Shaping a nanobody against a YlxR domain protein

An aspartate projecting from a helix, beside a patch of leucine and methionine and among several lysines, marked the site on the target, a YlxR domain-containing protein from Bacillota. Every structure and every verdict on binding here was computed, and none was measured.

Target sequence: MRKIPQRTCIVCGEKIDKKNLIRVVKNKEGEVFYDPTGKANGRGAYLCGSDECTEAILKKNALNRAFKMEIDEAVKLKIMDDVKNAKK

Starting nanobody: QWQLVESGGGLVQAGGSLRLSCTASGFTFSRQVIGWYRQTAGNEREWVAFILKSSNTLYADSVKGRFTISRDNAKNTVYLQMNSLKPEDTAVYYCAAVRYRRRRAKYYWGQGTPVTVSS

A model of the two together, with the target as the first chain:
Amino acid sequence: MRKIPQRTCIVCGEKIDKKNLIRVVKNKEGEVFYDPTGKANGRGAYLCGSDECTEAILKKNALNRAFKMEIDEAVKLKIMDDVKNAKK
Amino acid sequence: QWQLVESGGGLVQAGGSLRLSCTASGFTFSRQVIGWYRQTAGNEREWVAFILKSSNTLYADSVKGRFTISRDNAKNTVYLQMNSLKPEDTAVYYCAAVRYRRRRAKYYWGQGTPVTVSS
């Protein structure tokens, strides 16, 4: 029985297991942030955790496309930094 | 109050090297996102390199393999080593620190250090 739905990475398009998921959320207030708990309210976008896909947050505006909004460069830097720091 | 002072700019021939420095006062670099930007006349500032709080580094594709960002926490200083310089690297280089409050951010800038790369 499956307890973990597979999600697709917004950058590379590959399926990822929940245990390897990186979740970024856009809440009702329009704030965008890294969600290490998986429980924050809002629309989720998922990343596979590779360095290339994580850096695409800044280099390729991956979150801007996923959330259909302009996202401040400094916010994208923070999210990328938070994700990289969490993998340590 | 947060202040940043750049130094090390100048005139260099193509293929040469320069090392830029950025020294902070009023805060410590060890817990901040610090980066270098550059600006040519009539254009917006563009990011060049960052050193993140995670200590990971990030480079713009145009400088990757030629520029290296590093941090000396004891001197509260960040460096940009620029090798294999090209005329296209001619710009005013700015040090920037990013201060995060909740889910918002504020940039702090130095006054800039001009770099000219002659052909």

Residues were numbered sequentially along each chain, without an antibody scheme. The binder's CDR2 met that aspartate, Asp81, and the nonpolar patch, while CDR3 reached target Glu31, Glu73, Ala74 and Lys78. Each candidate was made from and compared with the best design so far, called the parent.

The first candidate changed binder Gln32 to Glu and Asn56 to Asp. Gln32 had no lasting contact, and Asn56 rested against target Lys84. Predicted binding was greatly reduced. No reliable pose emerged, so neither edit could be singled out.

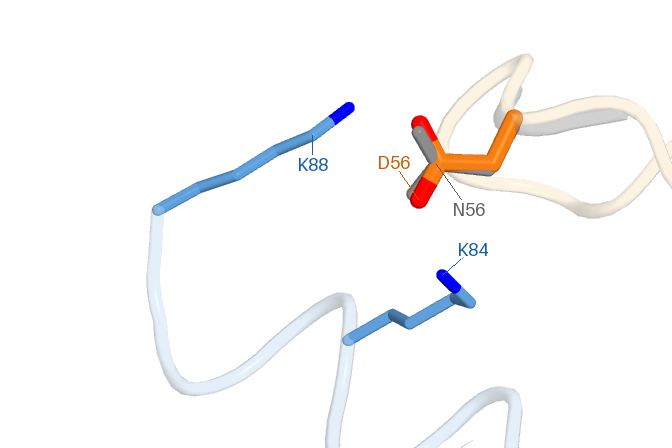
Asn56 to Asp, laid onto the parent's pose near target Lys84 and Lys88, with the old side chain gray, the new one orange and target residues blue. Throughout, dashed lines are the polar contacts of just the one model drawn; the discussion ignores those that don't recur across predictions.

Next came Lys53 to Arg, in CDR2. The lysine lay against target Asp81 and hydrogen-bonded to it through the backbone. This candidate came out ahead in the prediction and became the parent. Arginine kept those contacts and added salt bridges to target Asp81 and Asp82, so its broad charged tip probably suited the acidic pair in this setting.

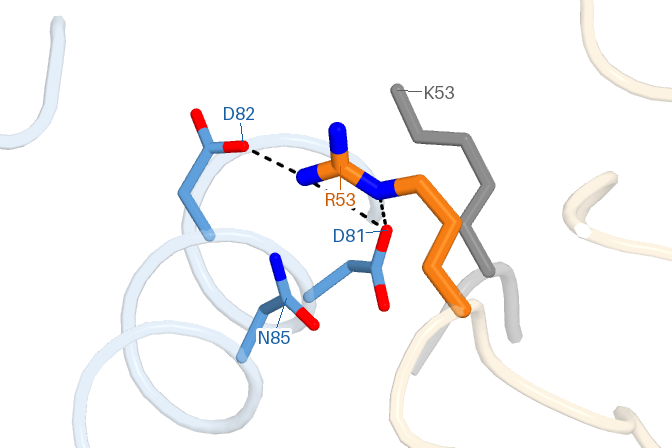
Lys53 to Arg, with target Asp81, Asp82 and Asn85.

Thr28 to Pro was paired with Leu52 to Phe. Thr28 had no steady partner, while Leu52 touched target Met80 and Lys84. The modelled interaction got stronger, and both edits were kept. Pro28 stayed off the target, but Phe52 also reached target Leu77 and Asp81. Fuller coverage of the helix was the likely cause, although the proline was not tested separately.

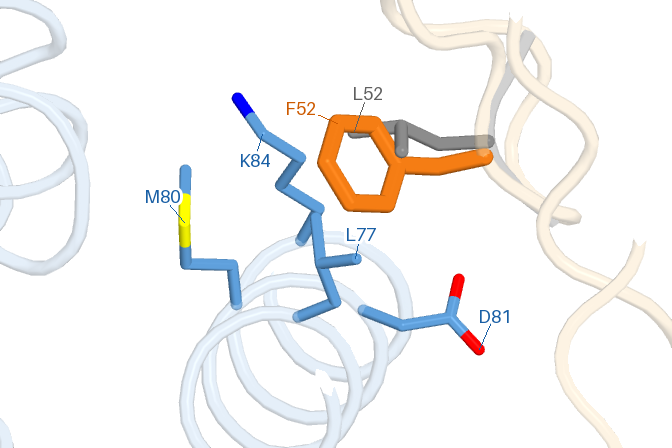
Leu52 to Phe, with target Leu77, Met80, Asp81 and Lys84.

Tyr107 to Glu replaced a CDR3 residue that hydrogen-bonded to target Glu73 and the backbone of Ala74, against which it also rested. Predicted binding was reduced. The glutamate still touched Ala74 but brought a negative charge near Glu73, apparently trading hydrogen bonds for repulsion.

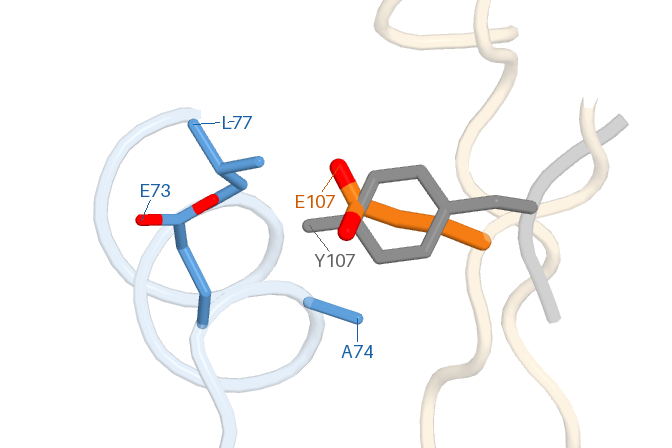
Tyr107 to Glu, with target Glu73, Ala74 and Leu77.

Another candidate combined Phe50 to Trp, Phe52 to His and Arg103 to Tyr. The phenylalanines covered the patch formed by target Leu58, Leu77 and Met80, and the arginine paired with target Glu31 and touched Phe33. It fell far behind in the prediction, with no dependable pose. Extra bulk and polarity over the patch may have been responsible.

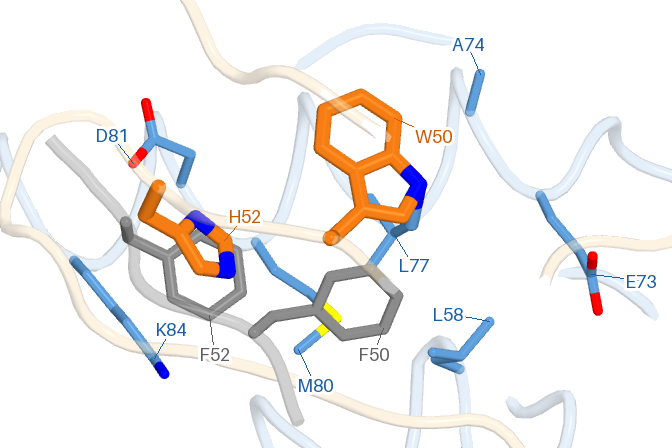
Phe52 to His and Phe50 to Trp, with target residues including Leu58, Leu77 and Met80.

Val33 to Leu, Asn56 to Asp and Val98 to Met were made together. The old residues touched target Asp81, Lys84 and Ala74, respectively. Predicted binding improved, and all three edits were carried forward. Leu33 additionally reached target Leu77, Asp56 formed a salt bridge with target Lys84 despite lying near target Asp51, and Met98 only grazed the surface. Either added packing or charge pairing could have helped. Acceptance of Asp56 cast suspicion on Glu32 in the first candidate, though the parents differed.

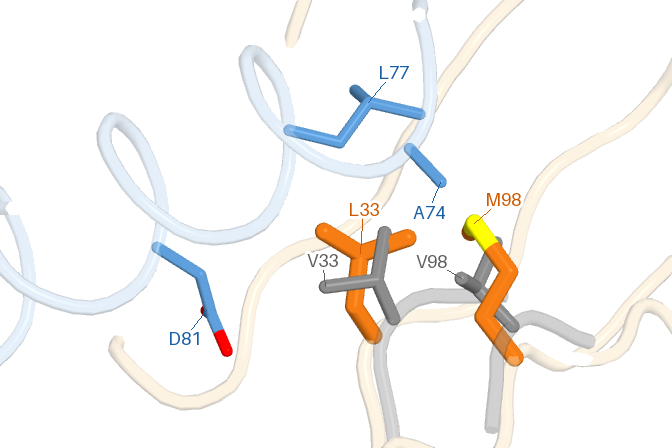
Val33 to Leu and Val98 to Met, with target Ala74, Leu77 and Asp81.

The next edits were Arg31 to Asp, Ala105 to Val and Tyr107 to Thr. Arg31 brushed target Asn85, Ala105 brushed target Ala74, and Tyr107 hydrogen-bonded to target Glu73. The modelled interaction got weaker. Asp31 found no partner, and although Val105 gained packing, Thr107 lost the hydrogen bond and other contacts loosened. Removing the tyrosine was again a plausible cause.

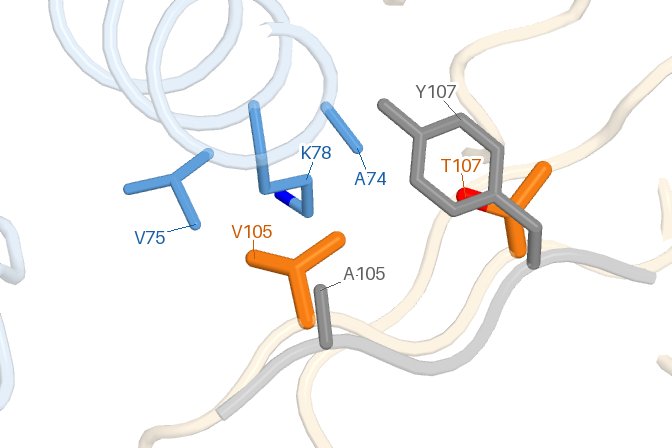
Ala105 to Val and Tyr107 to Thr, with the parent laid onto the new pose beside target Ala74, Val75 and Lys78.

Phe52 to Val, Tyr100 to Phe and Tyr107 to Leu altered three aromatic residues. Phe52 spanned target Leu77, Met80, Asp81 and Lys84, while the tyrosines hydrogen-bonded to the target's Ala74 backbone and Glu73, respectively. Predicted binding dropped sharply. Val52 scarcely reached the helix, and Phe100 and Leu107 made only packing contacts. Lost coverage and lost hydroxyl groups probably both contributed.

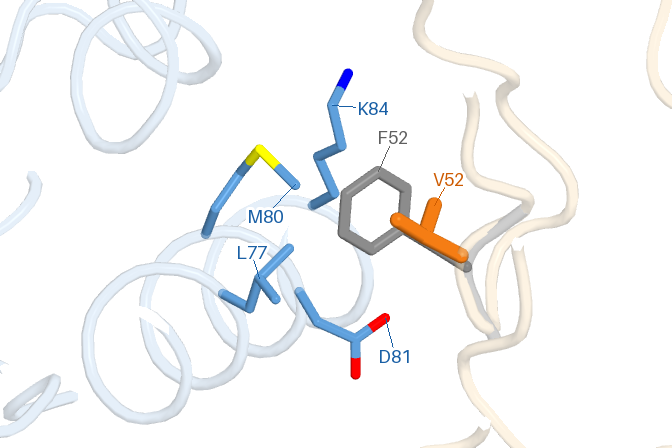
Phe52 to Val, with target Leu77, Met80, Asp81 and Lys84.

Within CDR2, Phe50 to Met was combined with Phe52 to Asn and Arg53 to Phe. The rings had covered the nonpolar patch, and the arginine had bridged target Asp81 and Asp82. This candidate came out far behind in the prediction and could not be placed with confidence. Giving up the packing and charge pairing together may have cost too much.

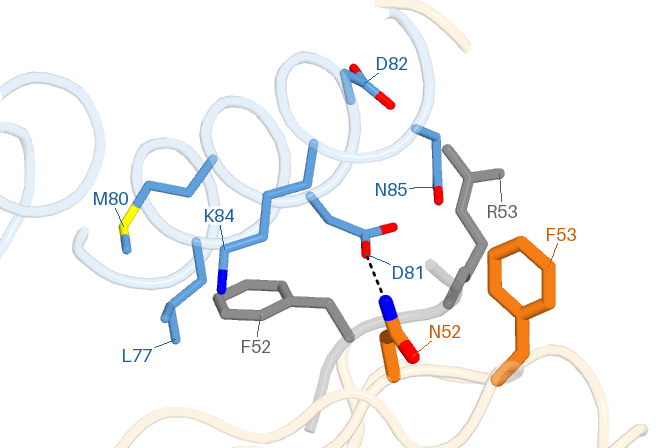
Phe52 to Asn and Arg53 to Phe, with target residues including Met80, Asp81 and Asp82.

Met98 to Phe and Arg103 to Thr changed a residue that skimmed target Ala74 and Leu77 and one that paired with target Glu31. Predicted binding was essentially unchanged, and the parent stayed. Phe98 settled against target Leu77, and Thr103 against target Glu31 and Phe33. The salt bridge seemed dispensable, unless new packing offset its loss.

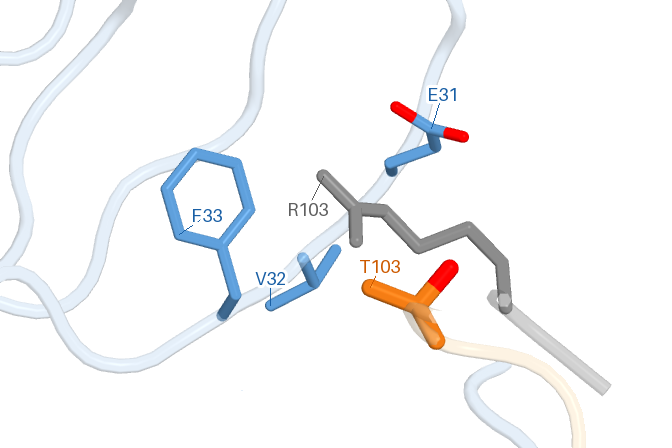
Arg103 to Thr, with target Glu31, Val32 and Phe33.

Arg53 to Lys came with binder Leu58 to Ile and Tyr59 to Glu. Arg53 bridged the target's acidic pair, binder Leu58 touched target Glu55 and Lys59, and the Tyr59 backbone bonded to that lysine. The candidate finished about level in the prediction and was not kept. Ile58 and Glu59 preserved their predecessors' contacts, while Lys53 lost the salt bridges. Given arginine's earlier advantage, the contacts did not explain the tie.

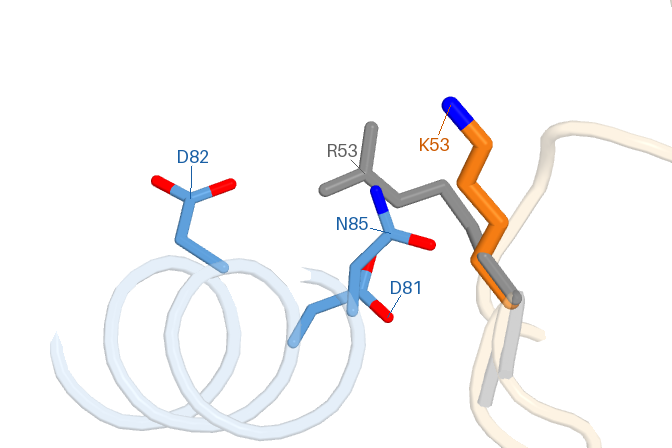
Arg53 to Lys, with target Asp81, Asp82 and Asn85.

Binder Leu33 to Phe was tried with Asp56 to Ile. The leucine touched target Leu77 and Asp81, and the aspartate paired with target Lys84. The modelled interaction weakened. The new ring kept the leucine's partners, while Ile56 touched Lys84 without a salt bridge and binder Ser54 lost contact with it. Crowding at 33 or lost polarity at 56 could have been the cause.

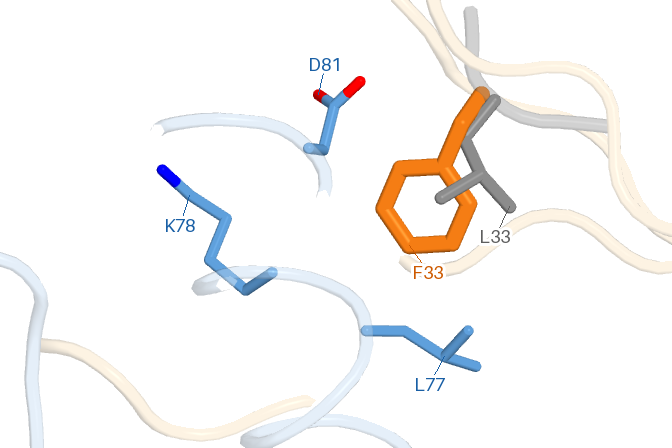
Leu33 to Phe, with target Leu77, Lys78 and Asp81.

Arg103 to Asn and Ala105 to Val revisited the salt bridge to target Glu31 and the light contact with target Ala74. Predicted binding held about steady, leaving the parent in place. Asn103 hydrogen-bonded to Glu31 and Val105 sat more fully against Ala74, apparently an even exchange.

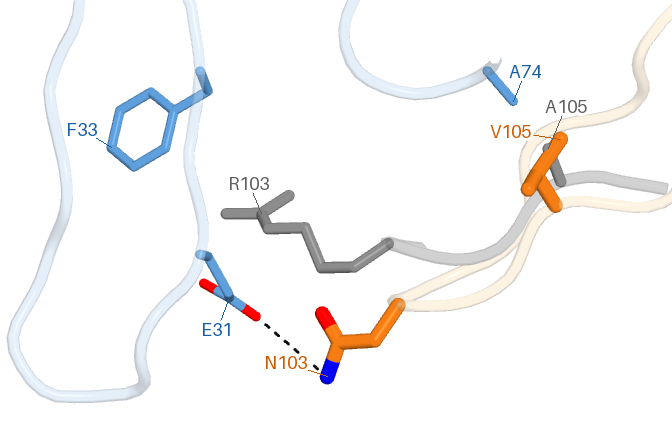
Arg103 to Asn and Ala105 to Val, with target Glu31, Phe33 and Ala74.

Tyr59 to Asn and Arg103 to Tyr altered the partners of target Lys59 and Glu31. The modelled interaction was about as strong as before, and neither edit was kept. Asn59 retained the backbone hydrogen bond, which presumably needed no particular side chain, and Tyr103 lay against target Glu31 and Phe33.

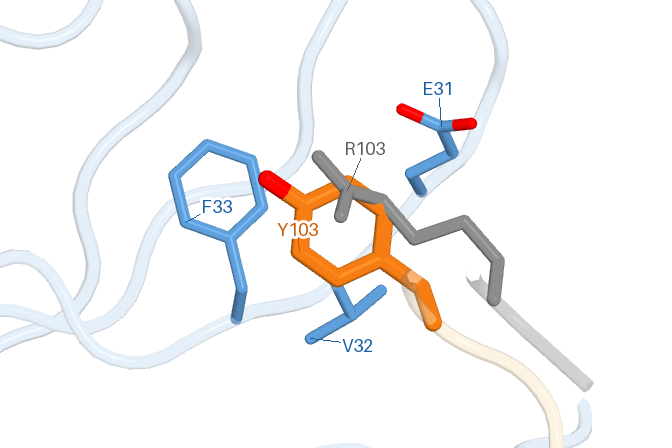
Arg103 to Tyr, with target Glu31, Val32 and Phe33.

Asp56 to Gln, made alone, removed a charge that paired with target Lys84 but lay near target Asp51. Predicted binding was much the same, so the parent remained. Glutamine still touched Lys84, and the lost attraction and relieved repulsion may have cancelled.

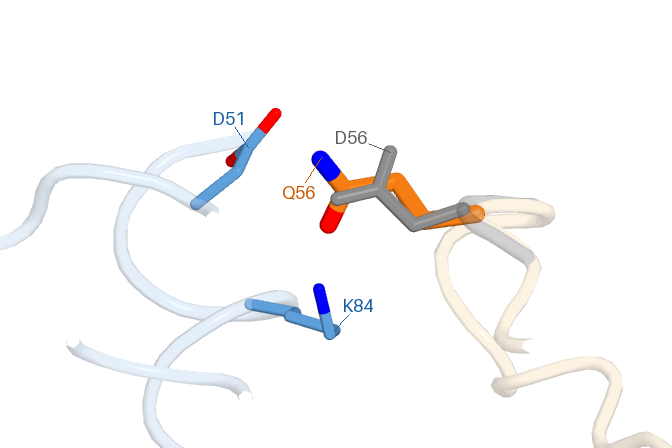
Asp56 to Gln, with target Asp51 and Lys84.

Binder Leu58 to His was combined with Arg103 to Lys. The leucine lay against target Glu55 and Lys59, and the arginine paired with target Glu31. The modelled interaction became much weaker, with no trustworthy pose. Because position 103 had accepted varied residues, the polar histidine was the likelier cause, though it was not isolated.

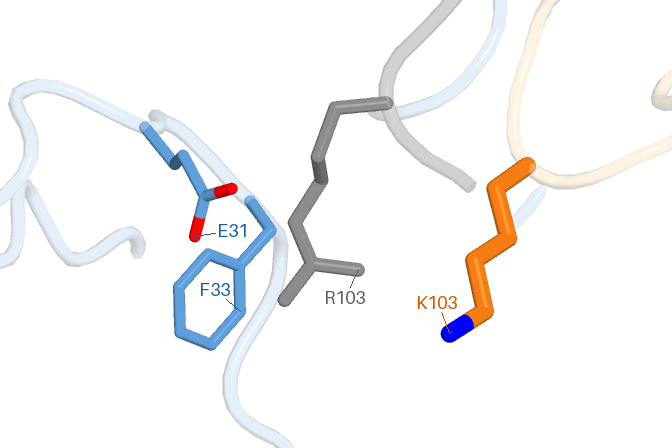
Arg103 to Lys, laid onto the parent's pose near target Glu31 and Phe33.

The best design was therefore the sixth candidate, carrying Thr28 to Pro, Val33 to Leu, Leu52 to Phe, Lys53 to Arg, Asn56 to Asp and Val98 to Met. It came out far ahead of the start in the prediction, with a confidently modelled interface.

Final nanobody: QWQLVESGGGLVQAGGSLRLSCTASGFPFSRQLIGWYRQTAGNEREWVAFIFRSSDTLYADSVKGRFTISRDNAKNTVYLQMNSLKPEDTAVYYCAAMRYRRRRAKYYWGQGTPVTVSS

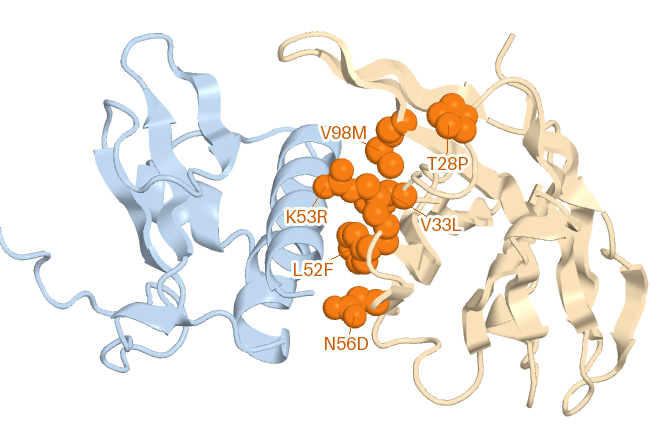
The whole final complex, with the target pale blue, the binder pale orange and side chains that differ from the start as orange spheres.

The predictions favored a binder that covered target Leu58, Leu77 and Met80 with nonpolar side chains, here Phe50, Phe52 and Leu33, and kept leucine or isoleucine at its own position 58. Around that core they favored Tyr107 hydrogen-bonded to target Glu73 and Arg53 facing target Asp81 and Asp82, although lysine tied in one combination. Binder position 56 accepted aspartate or glutamine beside target Lys84, and positions 59 and 103 were permissive. The predictions argued against an acid at 107 and, on the evidence of combined edits only, against small or polar residues at 52, histidine at 58, and removal of the tyrosines at 100 and 107.